Student: The target is the bacterial UPF0235 protein ENV95_02345: MKISVKIKPRSRENSIEKIDDFHFLIRVKEPPVLQRANQAMIKILSEYLGLPKSKIRIVSGHKSKNKTVEIE

The starting nanobody is: QVQLQESGGGLVMTGGSLRLSCAVSGRTSSVAIAAWFRQAPGKEREFVSGMLWNTGSTYSADSVKDRFTISRDKTKNTVYLQMNSLKPEDTAVYYCAAILKYTTGDRSSETAYGYWGQGTQVTVSS

Computed backbone of the complex, before any changes:
């Protein structure tokens, strides 16, 4: 299953807002440098979905605010 | 926006059982966390039981954890609280509450919840 994520790094909180079944807005406190924001996003998705991080992969947009994420 | 409406309250004898319902309407697919709170006369509102909507994971206050069970029906967008072995100290107005924006913060604090029902009275008699 693939979802679209808009990430907002350097936020005041870590949060997930579900826009619809395929579109999510995710805020992370981490800065948008290399893997820090991406790793924080995967962590909060893992907690929100109840799935291990290994089932959550960024398939496109690694350096973009707009990412495609695959959920196994 | 979501709307919450509790039902199922009433009068019950000590040792009895009661099932509360909370109908959720509006942006129901956006609910991240649902919970029950209660307020006894002269006391502050307190957390009872909560649930992560997507996973069904539950967490409850120690005082009720072996007697009360939160659950949901995804197809009816309804949250339940099954209350067993009721005691007079369980007498309170029970509130359904929801969080739409999932966070990792404290989920037992009423300030985390942005949406509330009107409440339903539960009275446990001797």
């Amino acid at each position: 299953m693939k979802i679209s994520v808009k990430i907002k790094p350097r936020s005041r909180e870590n949060s997930i807002e579900k826009i619809d079944d395929f579109h999510f807005l995710i805020r992370v406190k981490e800065p948008p440098v290399l893997q820090r924001a991406n790793q924080a996003m995967i962590k909060i998705l893992s907690e929100y979905l109840g799935l291990p991080k290994s089932k959550i992969r960024i398939v496109s947009g690694h350096k973009s605010k707009n990412k495609t994420v695959e959920i196994e | 926006q979501v709307q919450l409406q509790e039902s199922g309250g009433g009068l019950v004898m000590t040792g009895g059982s009661l099932r509360l319902s909370c109908a959720v309407s509006g942006r129901t697919s956006s609910v991240a966390i649902a919970a029950w709170f209660r307020q006894a006369p002269g006391k502050e509102r307190e957390f009872v039981s909560g649930m992560l909507w997507n996973t069904g994971s539950t967490y409850s206050a120690d005082s009720v954890k072996d007697r009360f069970t939160i659950s949901r029906d995804k197809t009816k967008n309804t949250v339940y609280l099954q209350m067993n072995s009721l005691k007079p100290e369980d007498t309170a107005v029970y509130y359904c509450a929801a969080i739409l924006k999932y966070t990792t913060g404290d989920r037992s604090s009423e300030t985390a919840y942005g949406y509330w029902g009107q409440g339903t009275q539960v009275t446990v008699s001797s």

Tutor: Every structure and verdict on binding here comes from prediction, and none has been checked by experiment.

Student: Numbering each chain sequentially, the first design changes the binder's T to D at position 104, in CDR3. The threonine rests against target I44. What happens?

Tutor: It ranks higher than the start and becomes the incumbent. D104 leaves I44 to lie against target N14 and hydrogen bond with it. That polar pairing probably outweighs having the target's like-charged E47 nearby.

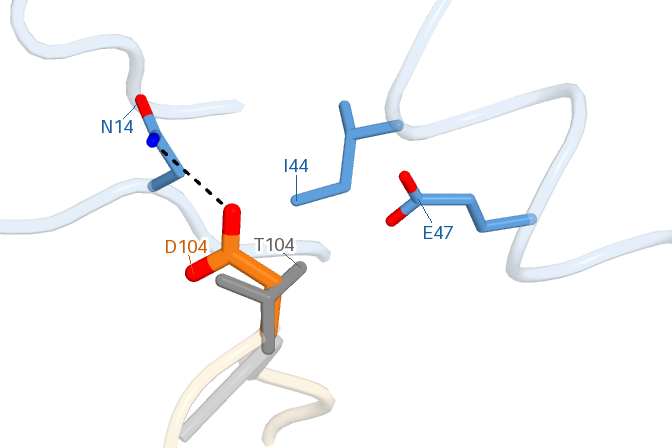
T to D at position 104 beside target N14, I44 and E47, with the old side chain gray, the new one orange and the target's residues blue. Only one of the repeated predictions is pictured each time, with dashes for its possible hydrogen bonds; the description keeps to bonds found in a majority of the models.

Student: What about K to Y at position 101? This CDR3 lysine forms a salt bridge with target E13 and touches S15 and E17, near the target's positive R27.

Tutor: That is predicted to diminish binding, so K101 stays. Tyrosine keeps only the E17 contact. Although binder Y102 gains a hydrogen bond to target E47, losing a positive charge beside acidic residues seems to matter more.

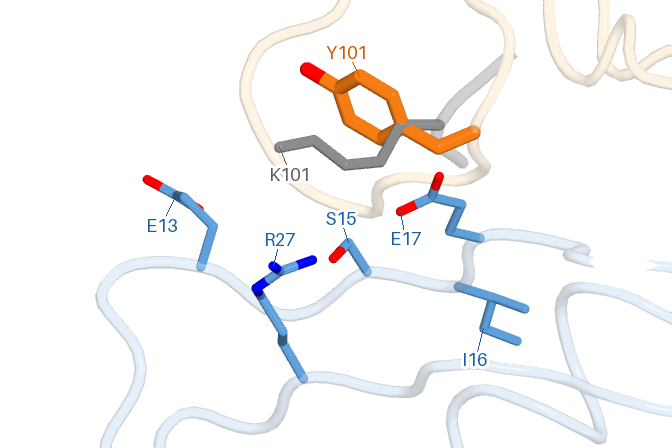
K to Y at position 101, with target E13, S15, E17 and R27.

Student: Next door is Y to L at position 102. The tyrosine makes a backbone-to-backbone hydrogen bond with target I16 and nestles against I16, I44 and Y48.

Tutor: The design ranks about level, and the incumbent stands. Leucine retains both interactions with I16 but loses I44 and Y48, and binder K101 loses its salt bridge. Possibly offsetting this, binder T103 meets target E13, and D104 is no longer close to E47.

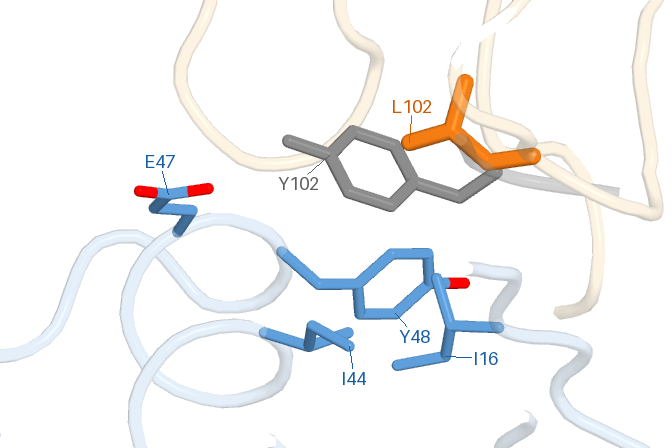
Y to L at position 102, with target I16, I44, E47 and Y48.

Student: Suppose we combine Y to W at position 102 with D to T at position 104. The old residues contact the target's I16, I44 and Y48 patch and its N14, respectively.

Tutor: The pair scores far below the incumbent. Tryptophan keeps the tyrosine's contacts and adds E47, while threonine only grazes N14 and E47. The lost N14 hydrogen bond is a plausible cost, but the larger ring may contribute too.

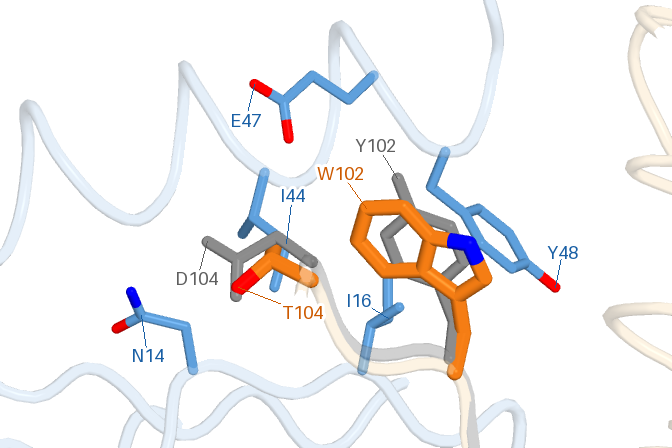
Y to W at position 102 and D to T at position 104, with target N14, I16, I44 and Y48.

Student: Then comes S to N at position 29, K to G at position 101 and Y to P at position 102. S29, in CDR1, brushes target K18; the others supply the E13 salt bridge and the I16 backbone bond.

Tutor: This underperforms badly in silico, and the binder cannot be placed reliably. Glycine cannot form a salt bridge and proline has no backbone NH to donate, so either could be disruptive, though the replacements cannot be judged separately.

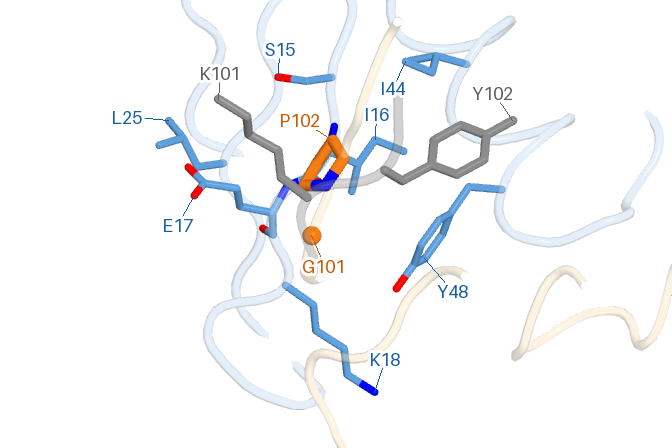
K to G at position 101 and Y to P at position 102, laid onto the earlier pose near target S15, I16, E17 and Y48.

Student: In CDR2, how about L to I at position 52 with T to S at position 55? L52 skims target E47, and T55 skims the stretch from E47 to G50.

Tutor: Together they outperform the incumbent in silico and take its place. I52 now also grazes Y48, while S55 keeps the same light contacts. Such small differences don't explain the gain.

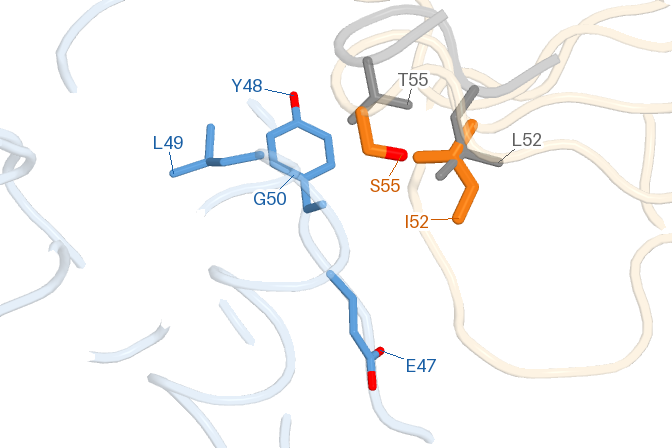
L to I at position 52 and T to S at position 55, with target E47 through G50.

Student: Now take S to V at position 29, Y to N at position 102 and D to E at position 104. S29's backbone currently hydrogen bonds to target K18, Y102 covers the patch around I16, and D104 bonds to N14.

Tutor: The design ranks much lower, with no trustworthy model of the complex. Asparagine may be too polar for that greasy patch, and glutamate may overreach N14, but neither idea is tested alone.

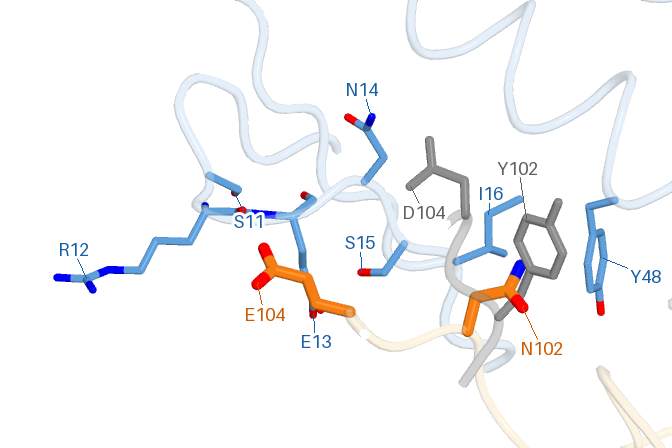
Y to N at position 102 and D to E at position 104, laid onto the earlier pose near target N14, I16 and Y48.

Student: What does N to V at position 54 do? This CDR2 asparagine touches target Y48 and hydrogen bonds to it.

Tutor: Predicted binding is essentially unchanged, so N54 remains. Valine gives up the hydrogen bond but leans on both Y48 and L49. Nonpolar contact apparently compensates at this end of the target's helix.

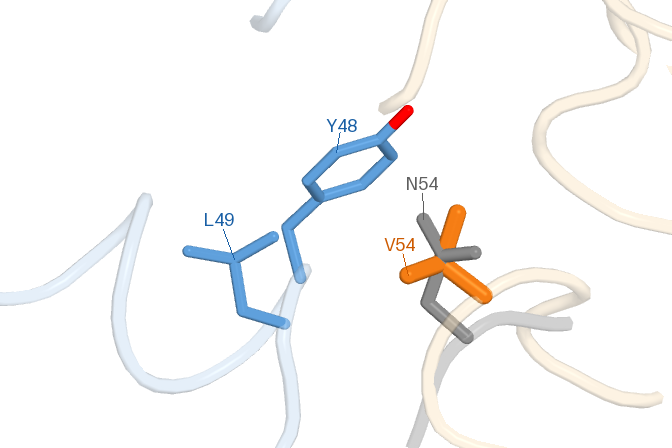
N to V at position 54, with target Y48 and L49.

Student: And Y to V at position 102, where the ring spans target I16, I44 and Y48?

Tutor: It scores well below the incumbent. Valine keeps the I16 backbone bond and touches I16 and Y48, but misses I44. Despite some new contacts elsewhere, binder K101 loses its salt bridge and T103 its hydrogen bond to target N14's backbone. Leucine also missed I44 and was tolerated, so valine's short, beta-branched shape may be unsettling the loop.

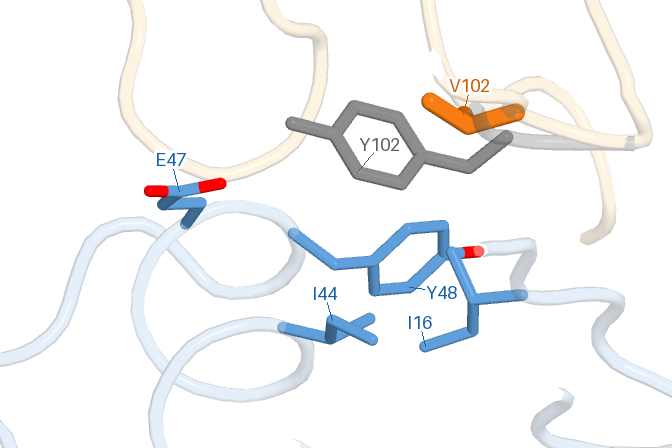
Y to V at position 102, with target I16, I44, E47 and Y48.

Student: Consider S to T at position 55, L to E at position 100 and D to R at position 104. S55 lies lightly along target E47 to G50, L100 grazes I16, and D104 bonds to N14.

Tutor: The combination ranks lower. The binder shifts: E100 pairs its backbone with target K18, T55 brushes M1 and L49, and R104 finds no lasting partner. Binder N54 and T103 lose their hydrogen bonds to Y48 and N14. New CDR1 contacts around target K18 and D20 apparently cannot make up for this.

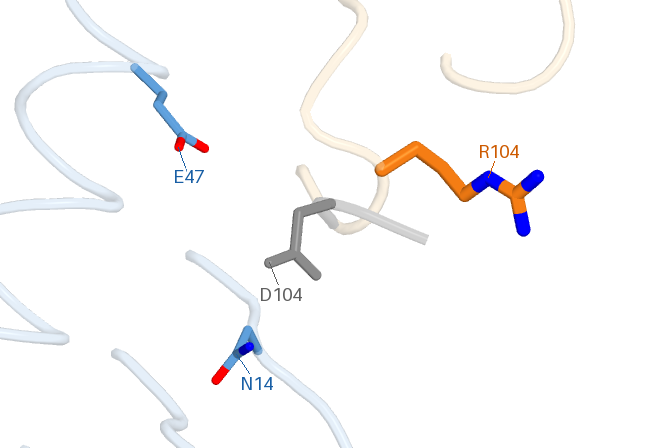
D to R at position 104, with target N14 and E47.

Student: What if the only replacement is D to T at position 104, again removing the aspartate that bonds to target N14?

Tutor: The reversal is predicted to diminish binding. Threonine returns to I44 and makes a backbone-to-backbone bond with N14. Aspartate has now beaten it in both directions, suggesting that a carboxylate suits this spot beside N14 better.

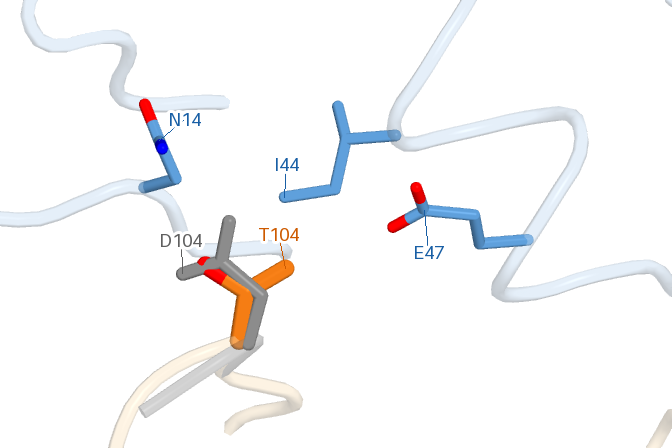
D to T at position 104, with target N14, I44 and E47.

Student: How does Y to F at position 102 fare? It removes just the hydroxyl from the ring lying on target I16, I44 and Y48.

Tutor: It scores on a par with the incumbent, which keeps its tyrosine. Phenylalanine preserves those contacts and the backbone bond, and also touches E47. The hydroxyl looks dispensable.

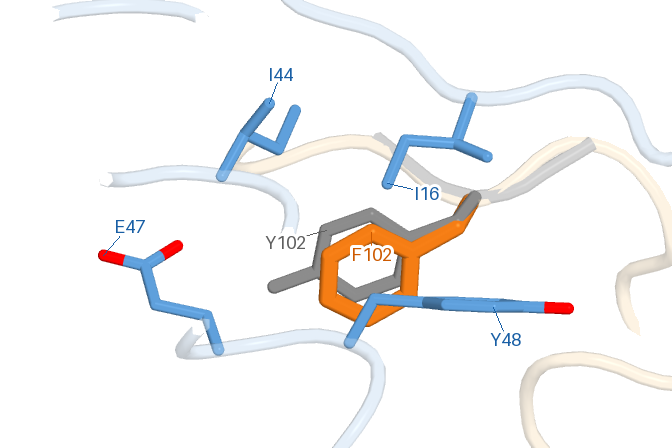
Y to F at position 102, with target I16, I44, E47 and Y48.

Student: Now Y to F at position 102 comes with S to E at position 29 and I to M at position 52. Besides the ring's contacts, S29 has its backbone bond to target K18, and I52 skims E47 and Y48.

Tutor: This design underperforms by a wide margin in silico. F102 sits as it did alone and M52 stays peripheral, but E29 merely brushes K18, and binder T103 loses its bond to N14. Since phenylalanine alone was neutral, suspicion falls on the other replacements or the combination.

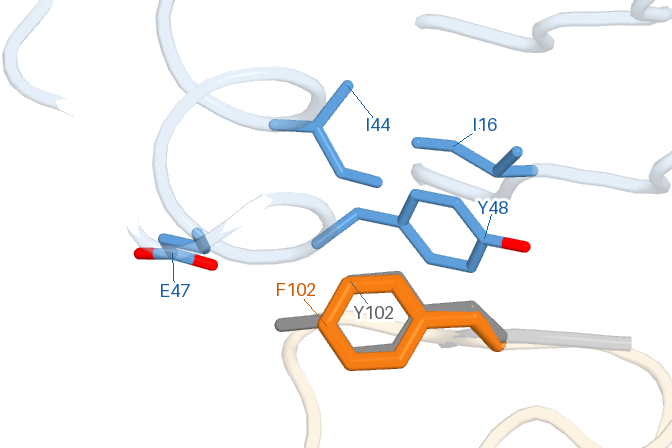
Y to F at position 102 within the combined design, with target I16, I44, E47 and Y48.

Student: What about N to I at position 54, replacing the asparagine that touches and bonds to target Y48?

Tutor: It is predicted to boost binding, giving a new incumbent. I54 is modelled against target M1, K18, D21, F24 and L49, and binder I52 settles onto Y48, though T103 loses its N14 bond. Isoleucine may reach more nonpolar surface than valine, which only broke even.

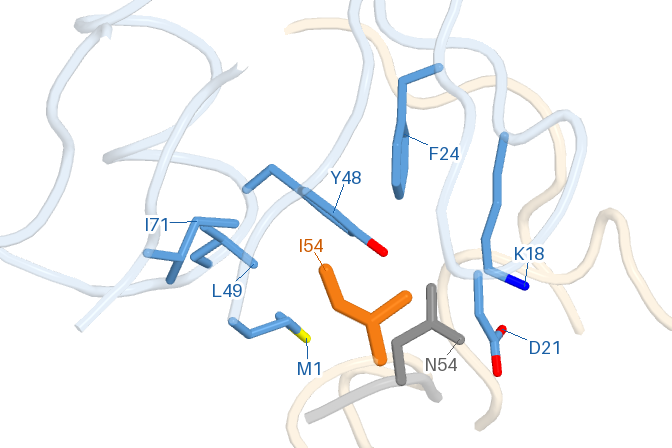
N to I at position 54, with the old binder laid onto the new pose near target M1, K18, D21, F24 and L49.

Student: Beside it is W to F at position 53. The tryptophan has only glancing contact with target K18, D21 and Y48.

Tutor: The design ranks lower, so W53 stays. Phenylalanine grazes only K18. The bigger ring may fill the edge of the interface or support CDR2, but contacts this faint settle little.

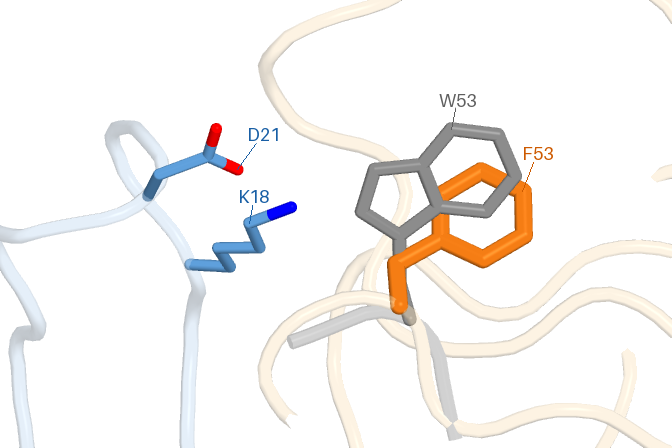
W to F at position 53, with target K18 and D21.

Student: And I to D at position 99, a CDR3 residue with no consistent contact with the target?

Tutor: That scores above the incumbent and replaces it. D99 doesn't engage the target either, but binder K101 is no longer close to the target's like-charged R27. An indirect adjustment of the loop could be responsible.

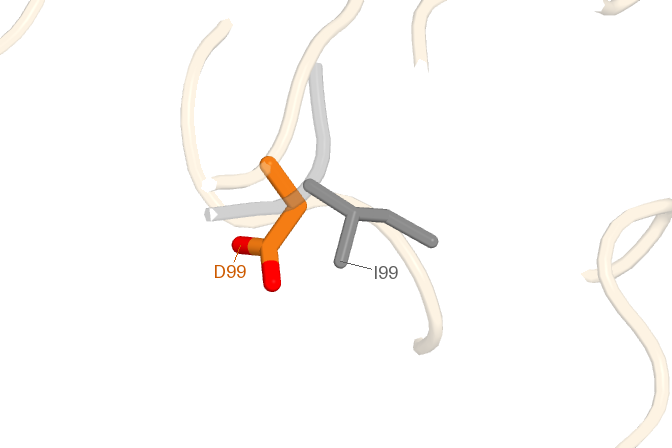
I to D at position 99, with the old binder laid onto the new pose and no target residue close enough to draw.

Student: What happens with T to P at position 103? This CDR3 threonine currently just brushes target E13, N14 and S15.

Tutor: It ranks far lower, and no dependable pose emerges. Proline restricts the backbone and removes its NH, which probably disturbs the segment running alongside target N14 to I16.

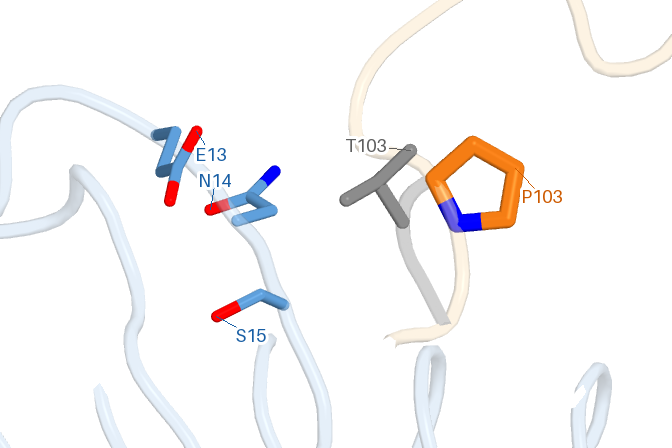
T to P at position 103, with target E13, N14 and S15.

Student: Take I to L at position 33, I to V at position 54 and A to V at position 112. In this comparison I54 lies against target Y48 and L49, while I33 in CDR1 and A112 in CDR3 make no regular target contact.

Tutor: The design outperforms the incumbent in silico and is kept. V54 holds the same contacts, and L33 and V112 stay off the target. Binder Y102 gains a hydrogen bond to E47 and T103 regains its bond to N14's backbone, while S55 loses contact with L49. The loops may be better seated, but no single replacement can take the credit.

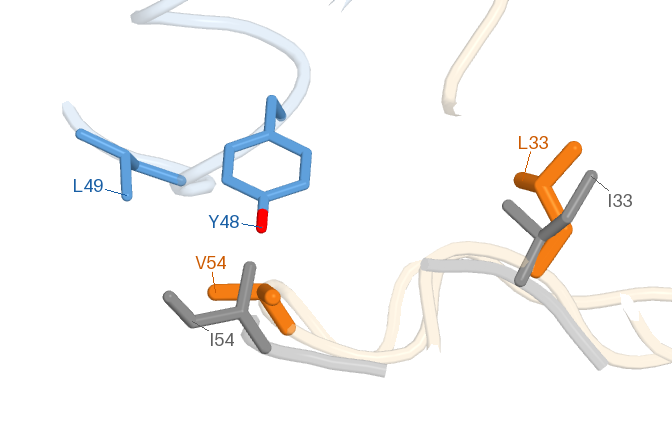
I to V at position 54 and I to L at position 33, with target Y48 and L49.

Student: Which design is best overall?

Tutor: That last one, which ranks far higher than the start and has a confidently predicted interface. It carries L33, I52, V54, S55, D99, D104 and V112: QVQLQESGGGLVMTGGSLRLSCAVSGRTSSVALAAWFRQAPGKEREFVSGMIWVSGSTYSADSVKDRFTISRDKTKNTVYLQMNSLKPEDTAVYYCAADLKYTDGDRSSETVYGYWGQGTQVTVSS

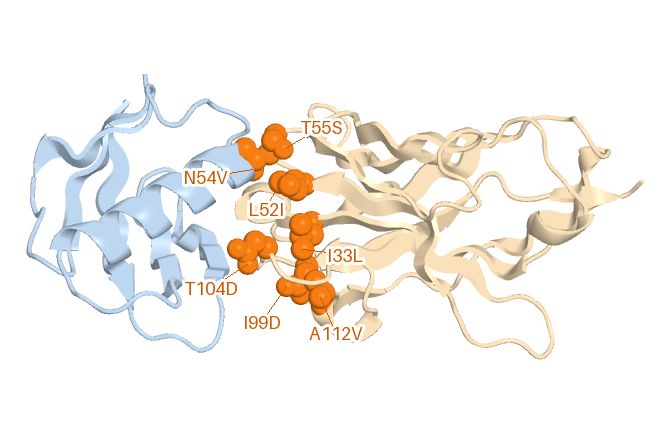
The final complex, with the target pale blue, the binder pale orange and side chains that differ from the start as orange spheres.

Student: So what does this target want from a binder?

Tutor: The predictions favor a CDR3 that runs along target E13 to E17. They prefer lysine at binder position 101 for the E13 salt bridge, and aspartate at 104 for N14. Position 102 bonds to I16's backbone and suits a sizeable hydrophobic side chain: tyrosine or phenylalanine covers I16, I44 and Y48, and leucine is tolerated. Threonine at 103 can bond to N14's backbone.

In CDR2, they favor branched nonpolar residues at 52 and 54 against target Y48 and L49, with tryptophan kept at 53. Binder S29 adds a backbone bond to target K18, and aspartate at 99 seems to help indirectly.

They argue against tyrosine at 101, valine at 102, proline at 103 and threonine at 104. Changing S29, or putting glycine at 101, tryptophan, proline or asparagine at 102, or glutamate or arginine at 104, also ranks lower, but those replacements appear only in combinations, so their individual costs remain uncertain.